# A nanobody on an acidic helix and a proline loop

## The site and the starting design

One aspartate gives this site its character. It sits in a helix of the target, and in the starting design two arginines of the binder, one from CDR1 and one from CDR2, pair with its negative charge. The target is an FHA domain-containing protein from *Pseudonocardia*; FHA domains are best known for recognizing phosphothreonine. The binder is a nanobody. Every structure and every outcome below was computed, and nothing was measured.

Target sequence: MQQRPSAEHTLFVQTLAGSATFGPKEGREVLFGRNRPLVHLTLGEDDPQVSREHGRLRFTGGRWWLSNSGRTGIRFPAGTELRPGGEPVPVPPGYTLVTVLGSPGREHALEVRVSGPDRVRPLPRHDDSTRVPRPWPLDGDERLAALALARRYLQNDPRPAPQSWRQVSDEMQQADPGGGWTHRRAEHTVRAIRERLSAAGVAGLLASEIEPPVGNRLNENLVAELIRTNTVTEPDLDELDREPG

Starting nanobody: DVQLVESGGGLVQPGGSLRLSCAASGRRFSSLLFGWFRQAPGKAREFVVAIGRHTRFEDAVSLEGRFTISRDNAKNTVYLQINSLRPEDTAVYYCASQKLFSREAVLLPELYDYWGQGTLVTVSS

Numbering runs sequentially along each chain, so it differs from standard antibody schemes. The aspartate is the target's D141. The binder's R28 (CDR1) and R53 (CDR2) form salt bridges with it, and R53 also hydrogen-bonds to the backbone of the target's G140. In CDR3, L100 packs against the target's P137, L138, D139 and R196, while F101 pairs backbone to backbone with L138. This design was the first baseline.

## The tip of CDR3 and the middle of CDR2

The first variant carried L100→Y and F101→W, both in CDR3. If we introduced this pair, what we saw was steady predicted binding, so the baseline stood. Y100 kept all four of L100's target contacts. W101 kept the backbone pairing with L138 and its packing on R143, but lost D139 and G140. A larger aromatic surface probably gained little while those neighbors were out of reach.

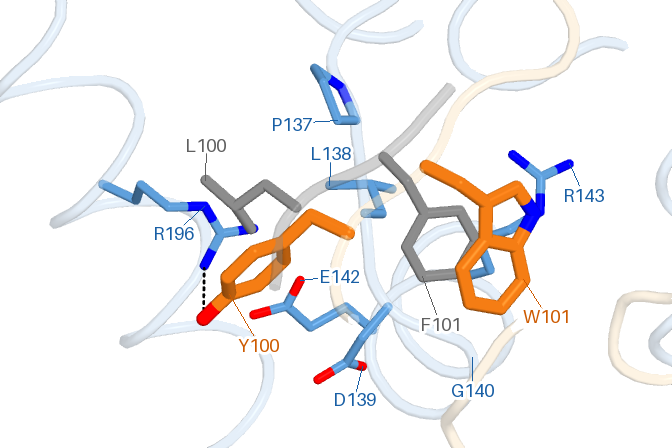
L100→Y and F101→W near the target's P137, L138, D139 and R143, with the old side chains in gray, the new ones in orange and the target in blue. Here and below, any dashes link polar atoms that lie close in one sampled model; the discussion ignores those that don't recur across predictions.

The next variant combined R53→V in CDR2 with L107→N in CDR3. The change was predicted to be neutral for binding, and the baseline stood. V53 still packed on the target's G140 and L144 but gave up the salt bridge with D141. N107 lost L107's contact with T21. The binder's H54 gained a hydrogen bond to the backbone of E239, which may have offset part of the loss.

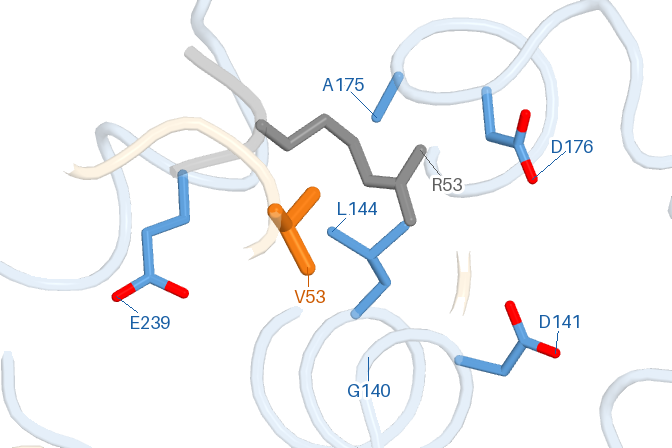
R53→V beside the target's G140, D141 and L144.

## CDR1 and its acidic neighbors

Four changes came together next: R28→A and S31→R in CDR1, D59→G in CDR2 and E110→D in CDR3. The affinity they conferred was predicted to trail that of the baseline, which was kept. A28 touched nothing steadily, so R28's salt bridges with the target's D141 and D176 were gone. R31 formed new ones with D139 and D141, but R53 lost its bond to G140's backbone. G59 and D110 also lost their predecessors' contacts. Moving the positive charge along CDR1 apparently did not replace what was lost, though no single change can be blamed.

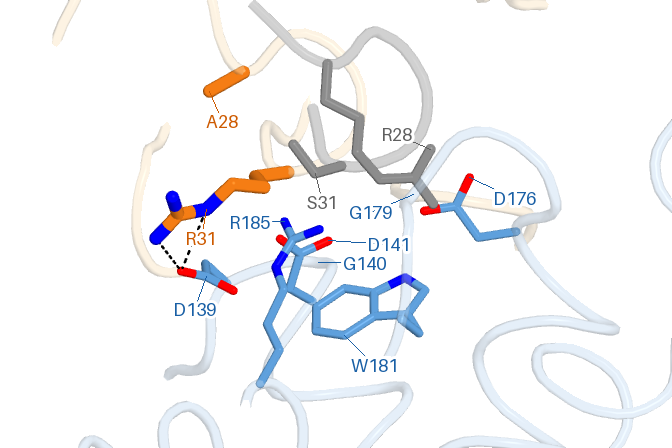
R28→A and S31→R near the target's D139, D141 and D176.

Another variant joined S31→K in CDR1, R53→E in CDR2 and E104→D in CDR3. If we introduced these three, what we saw was far looser predicted binding, and the baseline stood. No reliable placement came out, so there are no new contacts to read. In the baseline, R53 paired with the target's D141; a glutamate there would put negative charge against negative charge, a likely contributor.

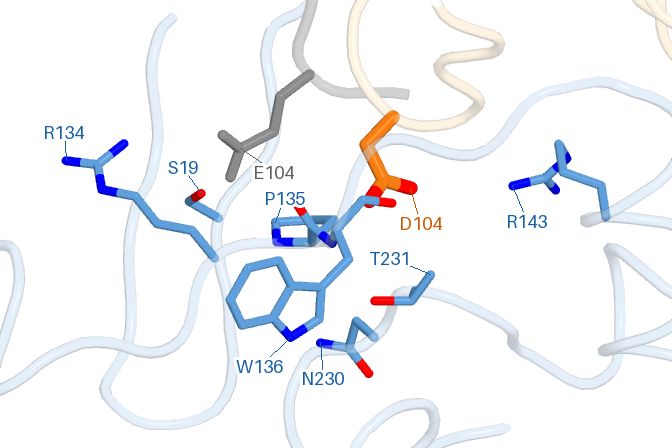
E104→D laid onto the earlier design's pose, near the target's S19, R134 and P135.

Then came T55→N in CDR2 with F101→V, L108→Q and E110→W in CDR3. The change was predicted to hurt binding badly and was dropped. Again the binder could not be placed with confidence. F101 had packed on the target's D139, G140 and R143, and valine offers a smaller surface with no aromatic ring. That may have mattered, but three other changes came with it.

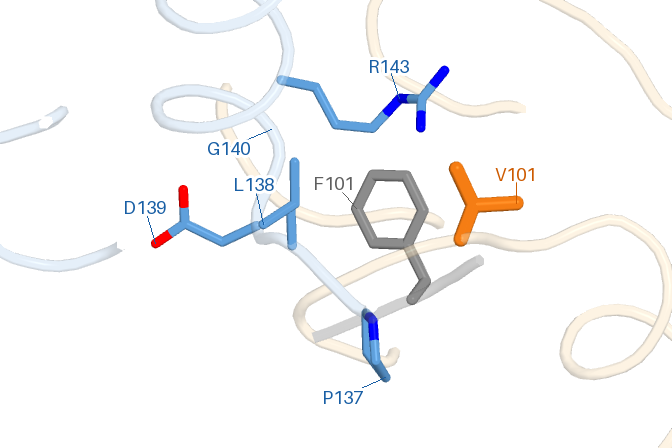
F101→V laid onto the earlier design's pose, near the target's L138, D139, G140 and R143.

R28→L in CDR1, D59→T in CDR2 and S102→V in CDR3 followed. The affinity conferred by this trio was predicted to trail far behind that of the baseline, which was retained. V102 packed on the target's P135 and P137, and the binder's K99 gained a salt bridge with D139. L28, however, made no steady contact where R28 had paired with D141 and D176. An uncharged side chain cannot replace those salt bridges, which probably counted against the variant.

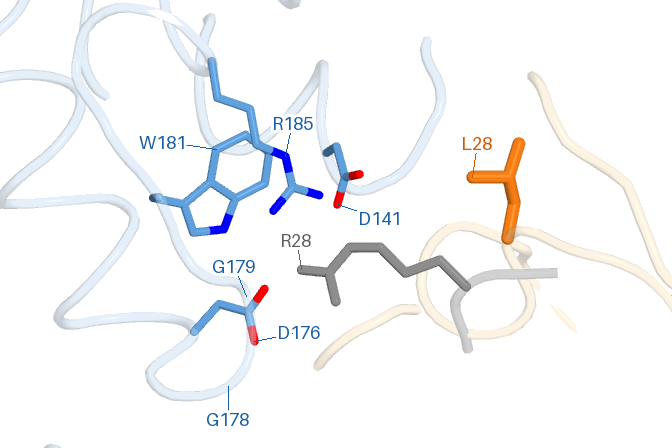
R28→L near the target's D141 and D176.

## CDR2 across the helix

The CDR3 pair L100→Y and F101→W returned, now with R53→K in CDR2. If we introduced all three, what we saw was tighter predicted binding, and this variant became the new baseline. K53 packed on the target's G140, L144 and D176 and formed salt bridges with both D141 and D176. R28 lost its own contacts with those two aspartates. The aromatic pair alone had been neutral, so the gain points to K53, at least alongside that pair; its positive charge suits two neighboring aspartates.

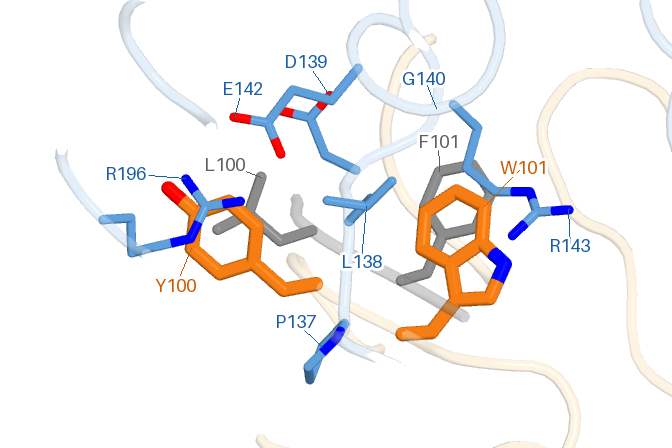
L100→Y and F101→W, from the variant that also carries R53→K, near the target's P137, L138, D139 and E142.

On this baseline, H54→Y in CDR2 was tried with L108→V in CDR3. The change was predicted to hurt binding, and the baseline stood. H54 had hydrogen-bonded to the backbones of the target's A175 and E239. Y54 kept the first bond and gained one to R242, but lost its contacts with A175's side and with E239. The bulkier ring seems a poorer fit, although L108→V also removed a marginal contact with R113.

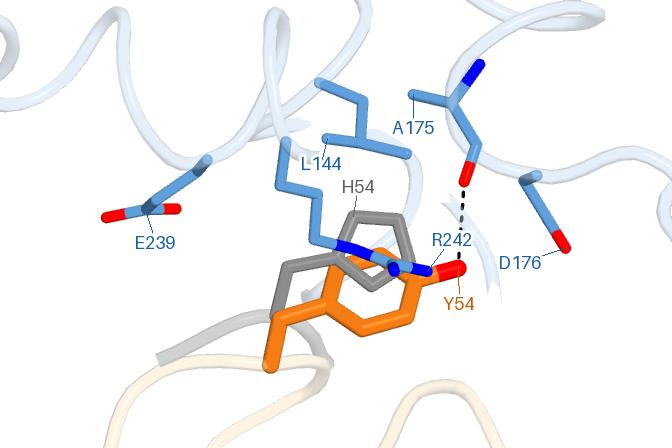
H54→Y near the target's L144, A175, E239 and R242.

Next, D59→W in CDR2 was paired with L111→W in CDR3. The affinity conferred was predicted to trail that of the baseline, which was kept. W111 gained packing on the target's R113, R121 and P137, where L111 had touched nothing steadily; W59 made no steady contact. Meanwhile S31 and K99 both lost contact with D139. The new contacts do not explain the decline, but they show that more contact is not always better.

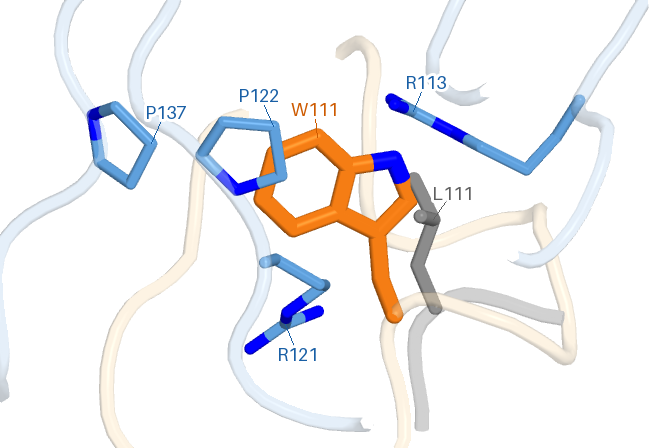
L111→W near the target's R113, R121 and P137, with the old binder laid onto the new pose.

## Between the proline loop and the far acidic patch

The next variant held two CDR3 changes, W101→D and E104→Y. If we introduced them, what we saw was far looser predicted binding, so the baseline stood. No dependable pose emerged. W101 had packed on the target's D139 and G140, and an aspartate there would swap a large aromatic surface for a negative charge near an acidic residue. That is a plausible cause, but E104→Y was not tested apart from it.

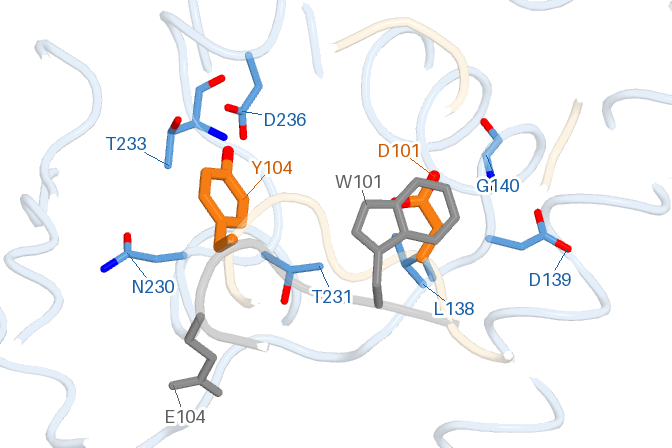
W101→D and E104→Y laid onto the earlier design's pose, near the target's L138, D139, G140 and D236.

Four changes came next: T55→R in CDR2 and S102→N, A105→S and L107→Y in CDR3. The change was predicted to help binding, and the variant became the baseline. R55 kept T55's packing on the target's E239 and added salt bridges with D236 and E239. N102 gained a hydrogen bond to the backbone of P135. S105 and Y107 made no steady contact. Positive charge facing an acidic patch is the likeliest source of the gain, though the set was never separated.

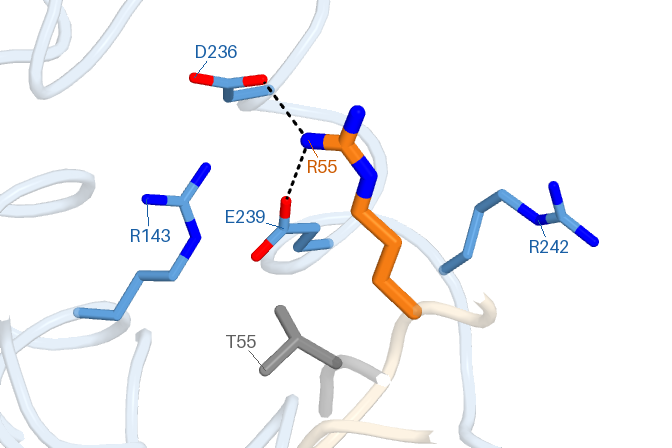
T55→R near the target's D236, E239 and R242.

From there, N102→R and Y107→G were tried in CDR3. The affinity conferred was predicted to trail that of the baseline, which was retained. R102 kept N102's contacts with P135 and added packing on P137, but it also placed its positive charge near the target's R134. That repulsion may have cost more than the packing gained. G107 paired with P37 through its backbone.

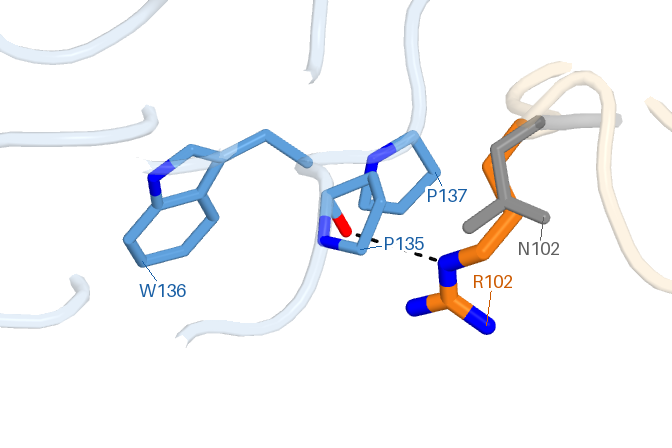
N102→R near the target's P135 and P137, with the old binder laid onto the new pose.

Y100→H and E104→T, both in CDR3, came next. If we introduced them, what we saw was steady predicted binding, and the baseline stood. H100 kept all four of Y100's contacts and added a hydrogen bond to the target's R196. T104 lost E104's salt bridge with R134 but gained contacts with F12 and Q14. Gains and losses may simply have balanced.

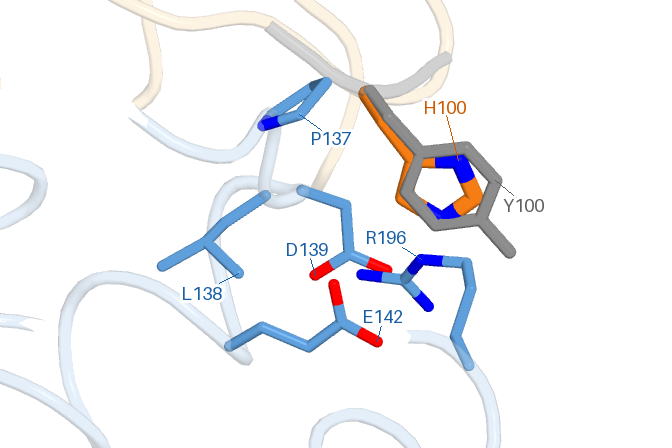
Y100→H near the target's P137, L138, D139 and R196, with the old binder laid onto the new pose.

## The aromatic pair on the proline loop

Two more CDR3 changes followed, Y100→F and N102→Y. The change was predicted to help binding, and the variant was carried forward. F100 kept the same four contacts as Y100. Y102 gave up N102's hydrogen bond to P135's backbone but packed on both P135 and P137. An aromatic ring suits a proline surface, which may explain the gain, but the two changes were never tested apart.

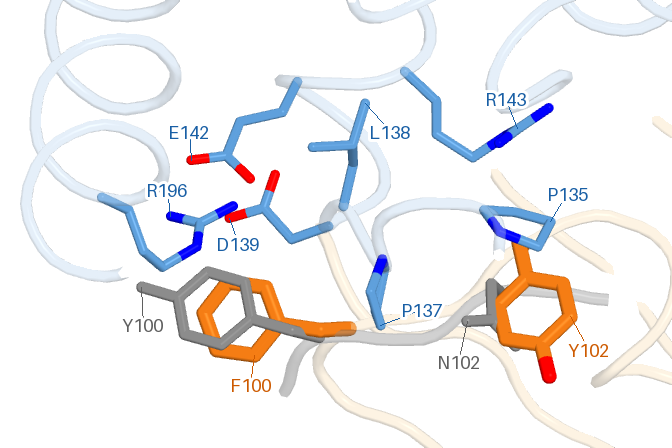
Y100→F and N102→Y near the target's P135, P137, L138 and D139.

Then H54→F and R55→F in CDR2 were combined with F100→Y and Y102→R in CDR3. The affinity conferred was predicted to trail far behind that of the baseline, which was kept. F55 still packed on the target's D238 and E239 but lost R55's salt bridge with D238. R102 lost P137 and came near the positive R134. Y100 kept F100's contacts. The lost and misplaced charges probably mattered most.

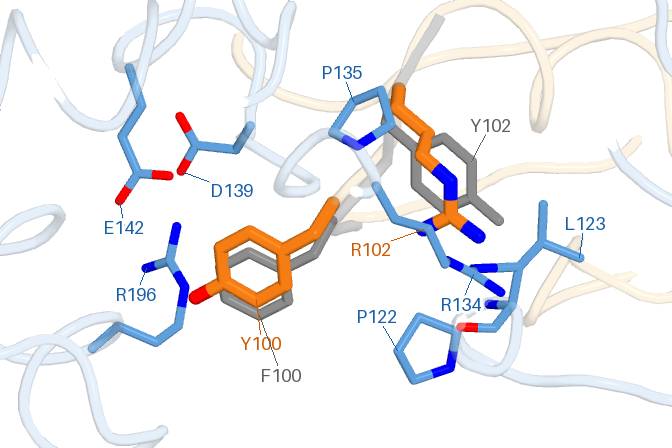
F100→Y and Y102→R near the target's R134, P135, D139 and R196, with the old binder laid onto the new pose.

The best design overall was therefore the variant that brought in F100 and Y102. It was predicted to bind far better than the starting nanobody.

Final nanobody: DVQLVESGGGLVQPGGSLRLSCAASGRRFSSLLFGWFRQAPGKAREFVVAIGKHRRFEDAVSLEGRFTISRDNAKNTVYLQINSLRPEDTAVYYCASQKFWYRESVYLPELYDYWGQGTLVTVSS

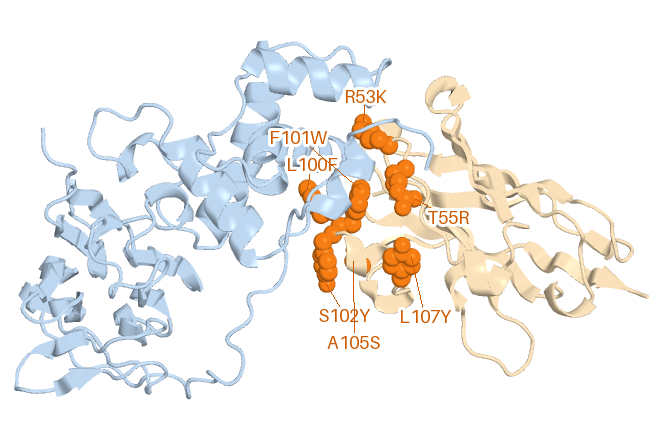
The whole final complex, with the target in pale blue, the binder in pale orange and the side chains that differ from the start as orange spheres.

## What this target wants from a binder

The predictions favor positive charge at three places in CDR1 and CDR2. Lysine at 53 did best, reaching the target's D141 and D176. Arginine at 55 faces D238 and E239; the variant that replaced it with phenylalanine fell far behind. R28 is worth keeping, since both variants that removed its charge lost ground, though always with other changes. R103 in CDR3, never varied, pairs with D236, D238 and E239 in the final model.

CDR3 favors aromatic side chains against the proline loop. Position 100 tolerated several side chains on the same four target residues, so its exact identity is less certain. Tryptophan at 101 worked well, while valine and aspartate there appeared only in variants that failed badly. Tyrosine at 102 covers P135 and P137; arginine fared worse both times, near the target's R134.

The predictions also favor leaving S31 and H54 alone, as every variant that changed either one lost ground, again in company. Avoid negative charge at 53 and 101, and avoid adding bulk at 111 simply to gain contacts.